The target was the bacterial molecular chaperone DnaJ, or a portion of it, with the sequence: MIYTYEDFEKSLDILEIVSKASIVDVKRKYQILSKKYHPDMQDGNNEKFLEINEAYKVVQLYMKNFRFRLDEDEFYEQNPFSKKSGDWFYNF

The starting design was a minibinder of 92 residues: SESRQLLEQAFDTIDEIFDVIKQGESPENDKAIIELMVKALQLIKQLANVIKNDPNADKSRGKETVMFLMNLLADIDPRLFGLAYAEFKARQ

Modelled complex:
Amino acid sequence: MIYTYEDFEKSLDILEIVSKASIVDVKRKYQILSKKYHPDMQDGNNEKFLEINEAYKVVQLYMKNFRFRLDEDEFYEQNPFSKKSGDWFYNF
Amino acid sequence: SESRQLLEQAFDTIDEIFDVIKQGESPENDKAIIELMVKALQLIKQLANVIKNDPNADKSRGKETVMFLMNLLADIDPRLFGLAYAEFKARQ
């Protein structure tokens, strides 16, 4: 499946994902919206339900193919208190 | 309706699974999630039986709903779902 950034951004909007989210957060949001809009539920809406399912597929593909940056700059961004820069916190 | 009530109960059980996930990862919580997944599978099976036995049911839509719930449940944690499904089958 090929999608654009506009498709991805729209999918995040449909899933109501507003900031950084874990994989579990995305799954939870999908479950909440699916429960709300499933066509057999009291307030169901098949058009919204299908839209949510399509949005989830786009976000799942992004997460499945996510490439981590594994360089020194990223390591120290994730670990600002590592031994080179954070020793005074651990040894004072 | 009976099918809507079963669908609601299945979604409510999935809500409980996410509540346990939120508490953190542990062997005790994995066990609780597996038991809740077995409960969800029993509810999905009951839903399938209601659809099967209703001469007026839209069988195609009913099958889609059952498959949607199975996929939703498995997607939460495929490893724990595999264990839960094996247990569900053993209790049959």
């Amino acid at each position: 499946m090929i999608y654009t950034y506009e498709d991805f951004e729209k999918s995040l909007d449909i899933l109501e994902i507003v900031s950084k989210a874990s994989i579990v957060d995305v799954k939870r949001k999908y479950q909440i919206l699916s429960k709300k809009y499933h066509p057999d539920m009291q307030d169901g809406n098949n058009e919204k339900f299908l839209e949510i399912n399509e949005a989830y597929k786009v976000v799942q593909l992004y997460m499945k193919n996510f490439r981590f940056r594994l360089d020194e700059d990223e390591f120290y961004e994730q670990n600002p208190f590592s031994k080179k820069s954070g020793d005074w916190f651990y040894n004072f | 309706s009976e099918s809507r009530q079963l669908l609601e109960q299945a979604f409510d059980t999935i809500d409980e699974i996410f509540d346990v996930i939120k508490q953190g990862e542990s062997p005790e919580n994995d066990k609780a999630i597996i038991e809740l997944m077995v409960k969800a599978l029993q509810l999905i099976k009951q839903l399938a039986n209601v659809i099967k036995n209703d001469p007026n049911a839209d069988k195609s839509r009913g099958k889609e709903t059952v498959m949607f719930l199975m996929n939703l449940l498995a997607d939460i944690d495929p490893r724990l779902f595999g264990l839960a499904y094996a247990e569900f089958k053993a209790r049959q």

The site comprised a helical stretch of the target, bearing Val24, Lys27, Arg28, Tyr30, Gln31, Ser34 and Lys35, the loop from His38 to Gln42, and the further helical residues Phe49, Asn53, Tyr56 and Gln60. The binder met this surface with helices 1 and 3. None of the binders described here was made or assayed, and all structures and effects on binding are predictions. Each mutant was derived from and compared with the parent sequence, meaning the best design at that point.

The F11Q mutant had a far lower predicted affinity for the target than the parent sequence. Phe11, on binder helix 1, had rested against target Ser34, Lys35, His38 and Met41, where helix gives way to loop, and with glutamine no reliable binding arrangement emerged. A flexible, polar amide presumably could not replace the broad nonpolar face of the ring.

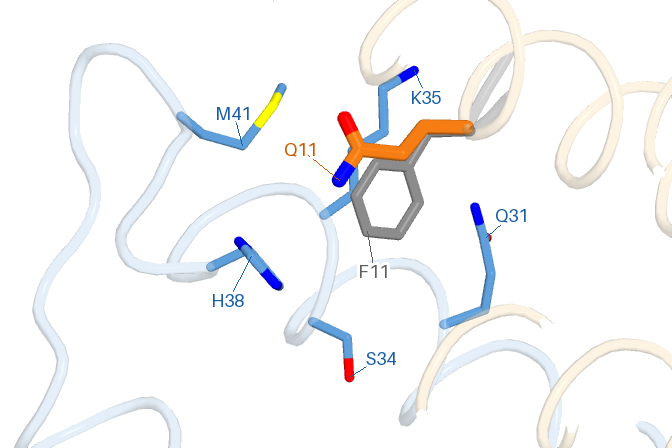
F11Q overlaid on the parent pose near target Gln31, Ser34, Lys35, His38 and Met41, with the old side chain gray, the new orange and target residues blue. Throughout, dashed lines are the polar contacts of just the one model drawn; the description keeps to bonds found in a majority of the models.

The combination of I14Y, F18T and F68S was predicted to be severely detrimental to binding. On binder helix 1, Ile14 had touched target Gln31 and Phe18 had covered Val24, Lys27, Arg28 and Gln31; on helix 3, Phe68 had met target Ser34, His38 and Phe49. The mutant could not be placed with confidence. Trading two aromatic rings for small hydroxyl-bearing side chains probably removed much buried surface, although no swap was isolated.

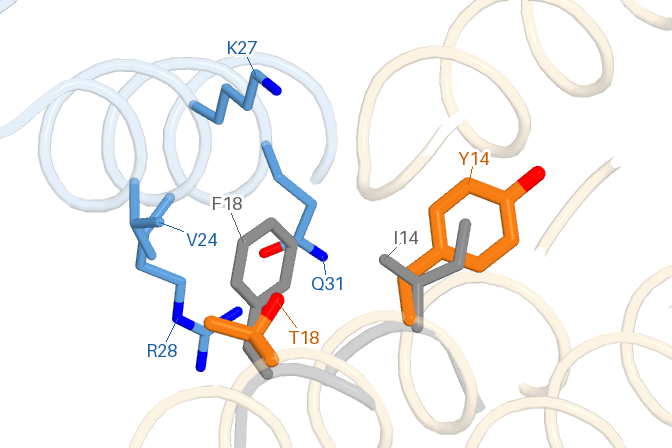
F18T and I14Y overlaid on the parent pose, with target Val24, Lys27, Arg28 and Gln31.

The binder was changed by F18W, T65N and D75L, and modelled binding was impaired. Besides enlarging the ring at position 18, these swaps altered two polar residues of binder helix 3: Thr65, which had touched target His38 and hydrogen-bonded to Asp40, and Asp75, which had hydrogen-bonded to target Tyr56 and Gln60. A leucine side chain cannot form such bonds, but the uncertain structure left the cause open.

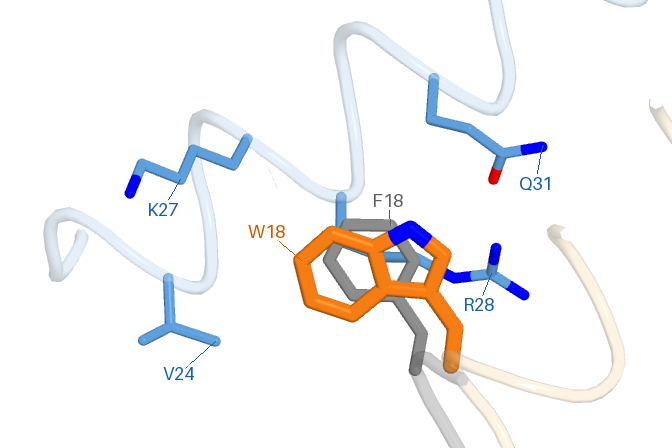
F18W beside target Val24, Lys27, Arg28 and Gln31.

With R4E, computed affinity was diminished relative to the parent sequence. Arg4, near the start of binder helix 1, had lain against Gln42 in the target loop. No dependable pose was obtained for the mutant, but the charge reversal may have introduced repulsion from target Asp40 in the same loop.

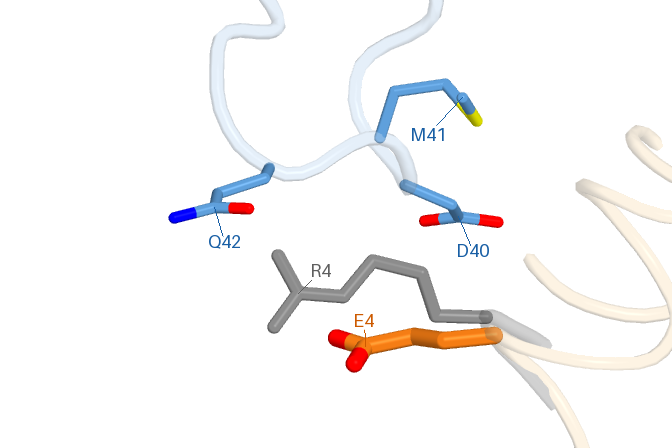
R4E beside target Asp40, Met41 and Gln42.

The mutant carrying D12W and I76G seemed, in the predictions, to bind much more weakly. Binder Asp12 had formed a salt bridge with target Lys35, and the backbone of binder Ile76 had hydrogen-bonded to target Lys27. The new contacts could not be established. Tryptophan removed the complementary charge and glycine may have loosened helix 3, so either could have contributed.

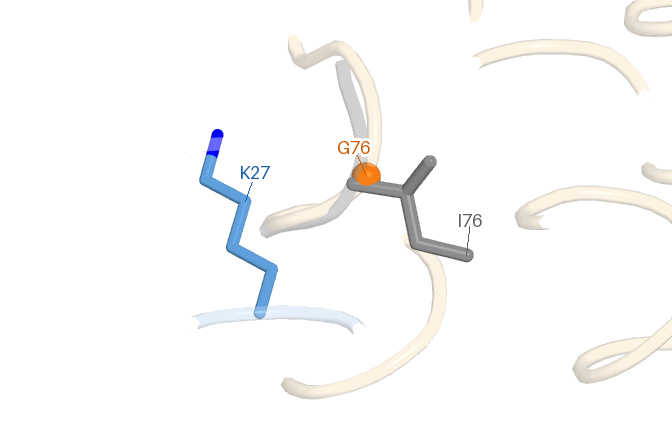
I76G overlaid on the parent pose, with target Lys27.

Together, D15E, F18Y and R61Y were expected to be highly damaging to binding. Binder Asp15 had paired with target Arg28 and Lys35 and hydrogen-bonded to Gln31, while Arg61, on binder helix 3, had engaged target Asp40 and the backbone of Pro39. The mutant had no well-defined placement. A longer acid, a hydroxyl added to the ring at position 18 and the loss of the charge facing Asp40 were all plausible causes.

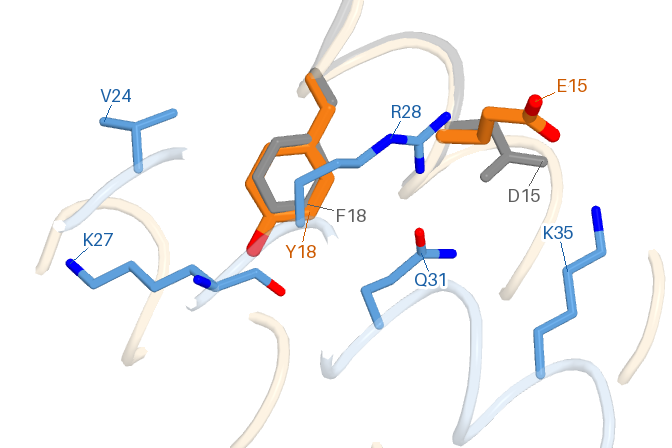
D15E and F18Y overlaid on the parent pose, with target Val24, Lys27, Arg28, Gln31 and Lys35.

Introducing D15N and F18D led to a large impairment of predicted binding. The first swap neutralized the binder's partner for target Arg28 and Lys35, and the second put a short acid where a ring had covered target Val24 and its neighbours. No trustworthy complex resulted, suggesting that an acid at position 18 could not make up for these losses, despite the basic surroundings.

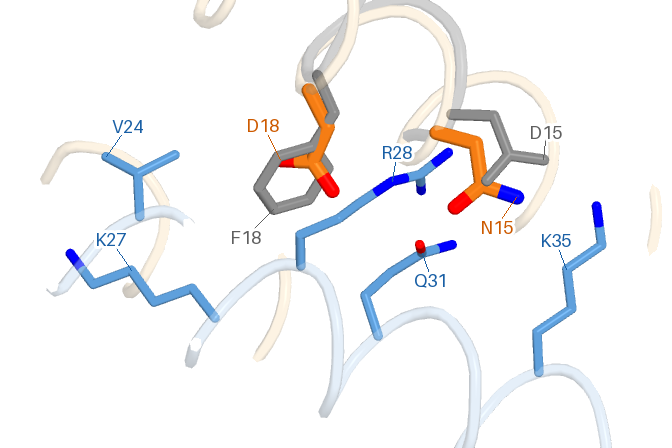
F18D and D15N overlaid on the parent pose, with target Val24, Lys27, Arg28, Gln31 and Lys35.

With I14Y, E64A and L83K, predicted affinity was improved, and all three swaps entered the parent sequence. Binder Tyr14 lay against target Gln31, as isoleucine had, and the backbone of binder Phe11 gained a hydrogen bond to that glutamine. Positions 64 and 83, on binder helices 3 and 4, made no persistent target contact before or after. The larger ring may have helped to position Gln31, although indirect effects of the other swaps could not be excluded.

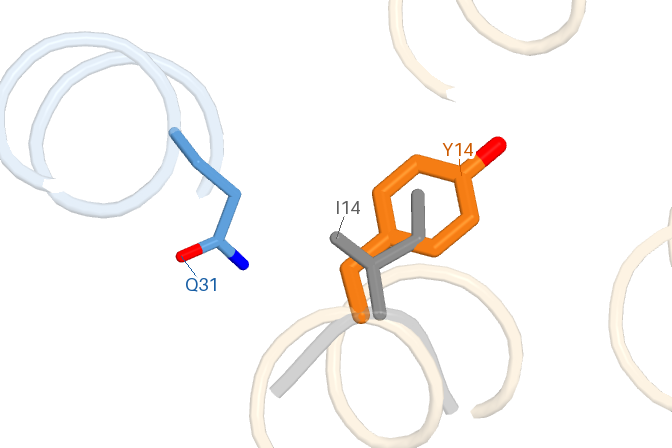
I14Y beside target Gln31.

The F18W mutant had a lower modelled affinity than this new parent. Tryptophan reached the same target residues as phenylalanine, namely Val24, Lys27, Arg28 and Gln31, but the hydrogen bond from the backbone of binder Phe11 to Gln31 disappeared. The bulkier indole may have disturbed the seating of helix 1 without recruiting any new partner.

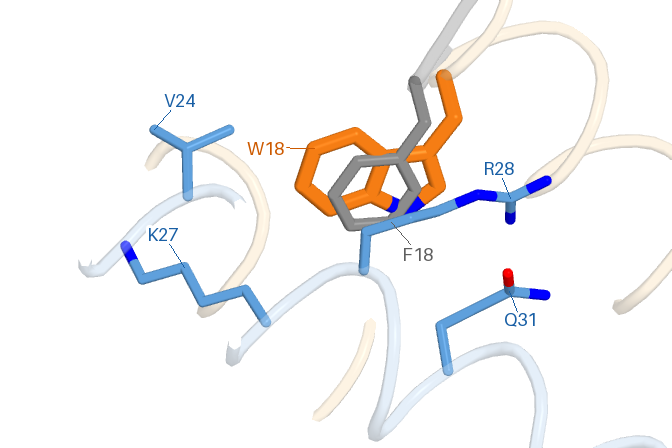
F18W among target Val24, Lys27, Arg28 and Gln31.

L72M was predicted to be beneficial for binding and was carried forward. Met72, on binder helix 3, sat against target Tyr30 and Gln31 just as leucine had, so the contacts alone did not explain the gain. The unbranched, more flexible methionine may have fitted that surface more closely.

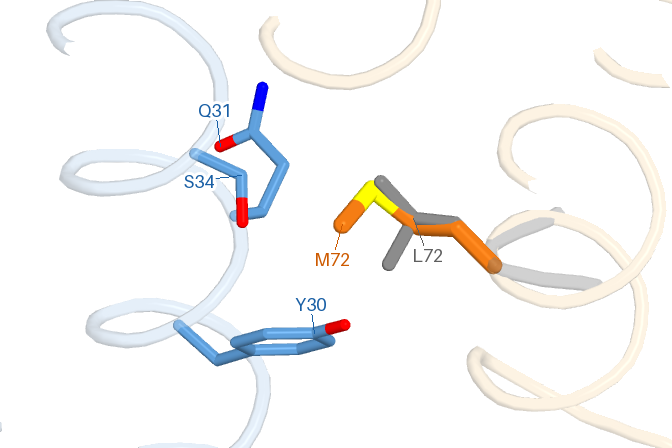
L72M beside target Tyr30, Gln31 and Ser34.

The binder was altered by E2K and R4M, and a steep fall in computed binding followed. In the current parent, binder Arg4 hydrogen-bonded to the backbone of target Asp40, whereas binder Glu2 had no lasting partner on the target. Methionine could not donate that bond, and lysine near the amino terminus may have destabilized helix 1, but the model was too uncertain to support either explanation.

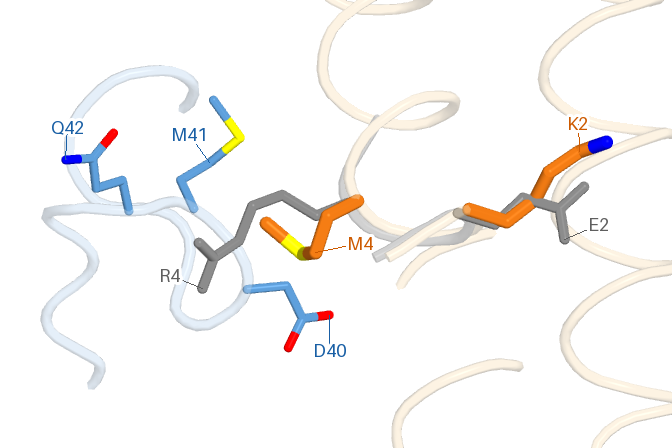
R4M and E2K overlaid on the parent pose, with target Asp40, Met41 and Gln42.

For R4M, L7K and F18L, expected affinity was greatly diminished. Leu7, on binder helix 1, had nestled against target His38, Asp40 and Met41. Lysine brought a charge into that packed position, while the other swaps removed the arginine that bonded to the target loop and the ring beside target Val24. No convincing pose remained, perhaps because helix 1 had been weakened at both ends of its contact surface.

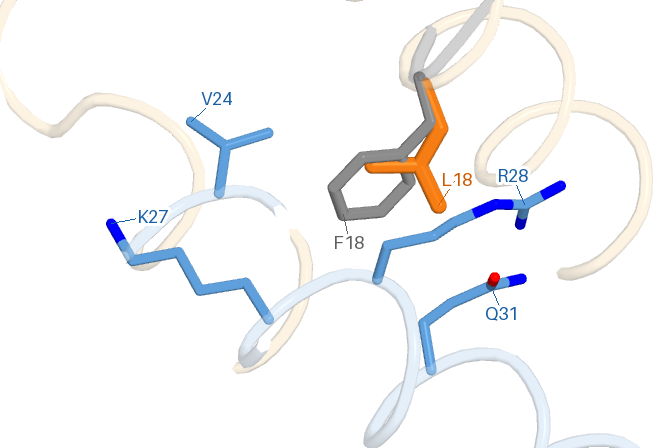
F18L overlaid on the parent pose, with target Val24, Lys27, Arg28 and Gln31.

The mutant bearing R4N, E8W and I76S had a far lower computed affinity than its parent. Binder Glu8 had leaned on target Met41 and binder Arg4 had bonded to the same loop, whereas binder Ile76 only grazed target Lys27. The mutant's position was unresolved. Tryptophan may have crowded the loop, and both asparagine and serine are comparatively poor helix formers.

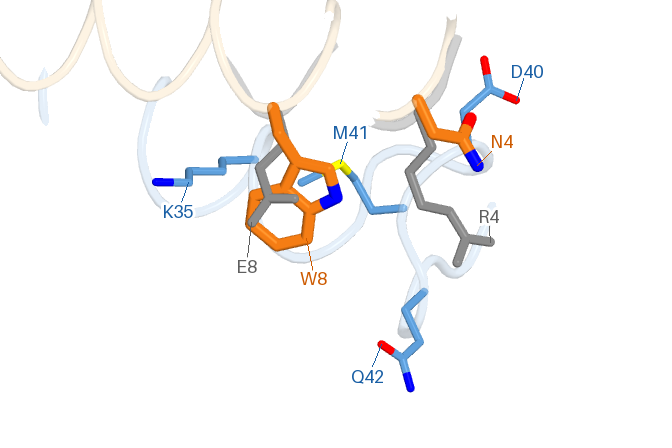
E8W and R4N beside target Lys35, Asp40, Met41 and Gln42.

D75P was predicted to be strongly detrimental to binding. The binder backbone at position 75 kept its hydrogen bond to target Lys27, but the bonds to target Tyr56 and Gln60 were lost, along with packing against Tyr56. This suggested that the carboxylate anchored this part of helix 3, although proline may also have distorted the helix.

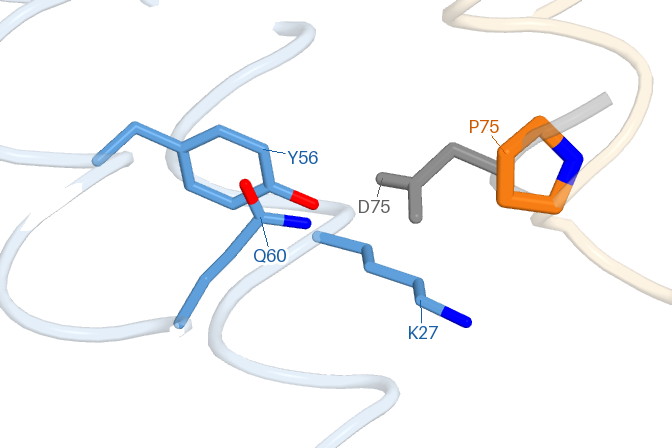
D75P beside target Lys27, Tyr56 and Gln60.

When the binder was changed by R4Q and D15S, modelled binding was impaired. Binder Gln4 only brushed the target loop. Binder Ser15 lacked the aspartate's salt bridges to target Arg28 and Lys35 and its hydrogen bond to Gln31, barely reaching Arg28 and Gln31. Binder Asp19 acquired a salt bridge to Arg28 and binder Phe68 a contact with target Tyr30, but these apparently did not compensate.

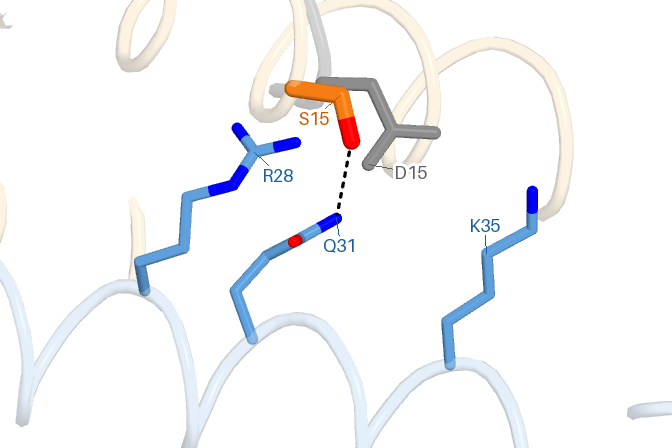
D15S beside target Arg28, Gln31 and Lys35.

With D15S and K22E, predicted affinity was approximately retained, and the parent sequence was kept. Target Arg28 now hydrogen-bonded to binder Ser15 and formed salt bridges with binder Asp19 and Glu22. The latter also packed against it, where Lys22 had made no stable contact. Acids further along helix 1 thus seemed to offset the loss of Asp15, although Glu22 came close to the like charge of target Asp25.

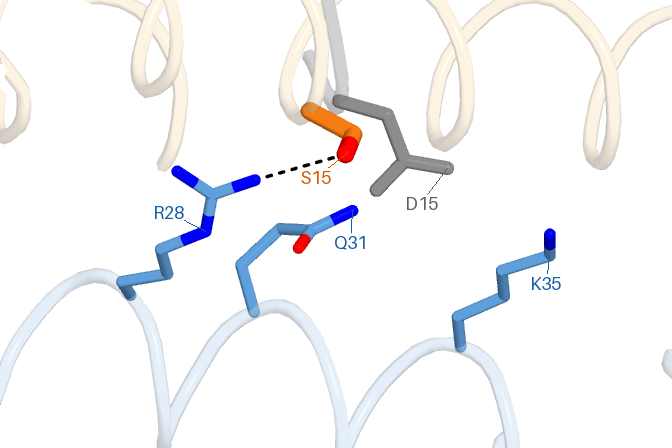
D15S among target Arg28, Gln31 and Lys35.

The mutant carrying R4Q and K45I had a higher predicted affinity and became the parent sequence. Binder Gln4 gave up the arginine's hydrogen bond to the backbone of target Asp40 and only skimmed Asp40, Met41 and Gln42. Position 45, on binder helix 2, had no regular target contact in either form. The contacts therefore did not explain the gain, and neither swap could be credited alone.

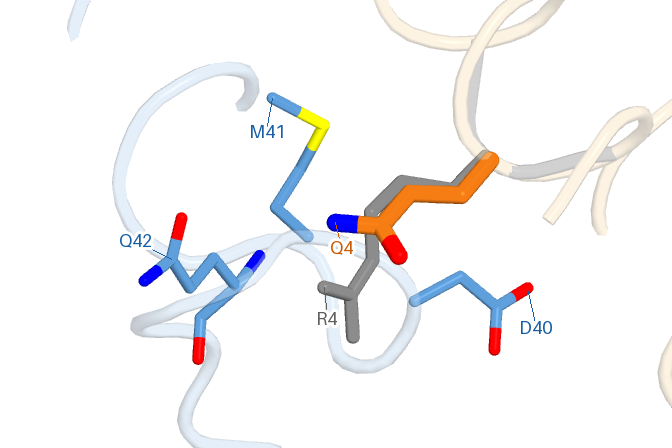
R4Q beside target Asp40, Met41 and Gln42.

F68V was expected to be very harmful to binding. Valine kept the contact with target Phe49 but no longer reached Ser34 or His38, and binder Phe11 also lost its packing against target His38 and Met41. New packing of binder Arg61 on target Pro39 and a hydrogen bond from binder Thr65 to His38 seemed insufficient to compensate. The Phe68 ring may therefore have helped to hold the target loop against Phe11.

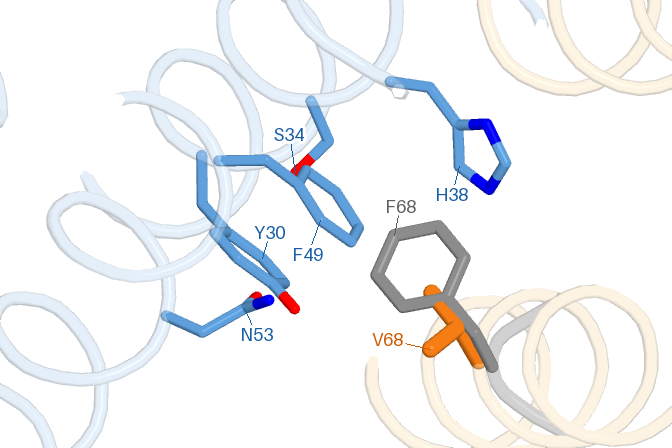
F68V beside target Tyr30, Ser34, His38, Phe49 and Asn53.

The swaps D15F, F18I and D75L were followed by a large impairment of computed binding. Nonpolar residues replaced the binder acids that had engaged target Arg28, Gln31 and Lys35 from helix 1 and Tyr56 and Gln60 from helix 3, and the ring at position 18 was removed. No credible arrangement was found, consistent with hydrophobic bulk being a poor substitute for matched polar groups.

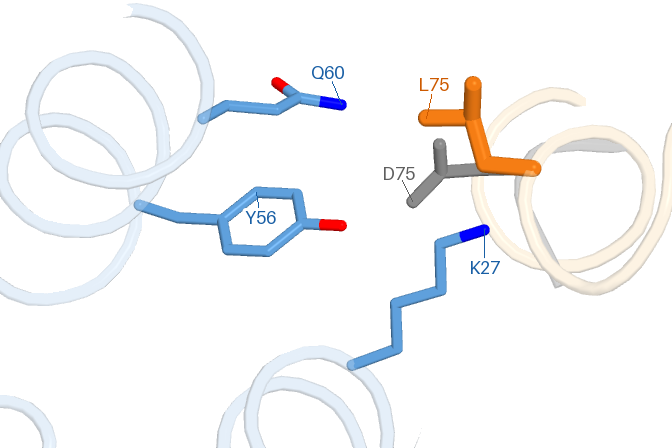
D75L overlaid on the parent pose, with target Lys27, Tyr56 and Gln60.

The best design overall carried R4Q, I14Y, K45I, E64A, L72M and L83K. Its interface was modelled with confidence, and it was predicted to bind far better than the starting design.

Its sequence was: SESQQLLEQAFDTYDEIFDVIKQGESPENDKAIIELMVKALQLIIQLANVIKNDPNADKSRGKATVMFLMNMLADIDPRLFGKAYAEFKARQ

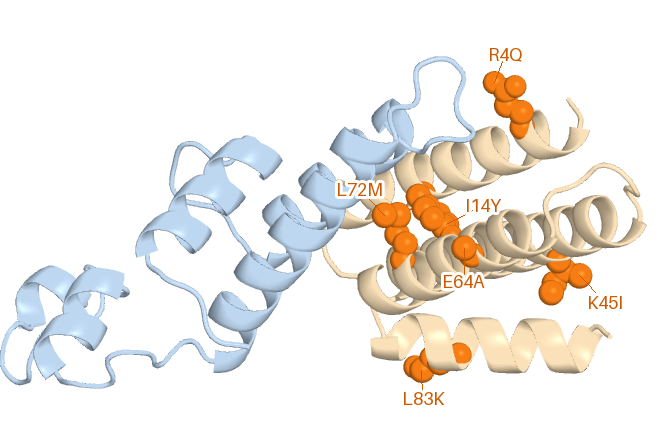
The final complex, with the target pale blue, the binder pale orange and side chains that differ from the start as orange spheres.

Taken together, the predictions favored a binder with phenylalanine at positions 11 and 68, both against target Ser34 and His38, and at position 18, over target Val24, Lys27, Arg28 and Gln31. Single swaps argued against glutamine at 11, the smaller valine at 68 and, less strongly, the larger tryptophan at 18. Gains came around target Gln31, where methionine was preferred to leucine at binder position 72 and tyrosine at 14 formed part of an improved combination.

Around this core, the favored design kept Asp12 and Asp15 opposite the target's basic patch of Arg28 and Lys35, and Asp75 opposite target Tyr56 and Gln60. It held the target loop through packing by binder Leu7 and Glu8 and polar bonds from binder Arg61 and Thr65, although these positions were changed only in combination. Binder position 4 accommodated glutamine, whereas glutamate was unfavorable. The predictions also weighed against proline at 75, and against removing negative charge opposite target Arg28 unless another acid was supplied nearby.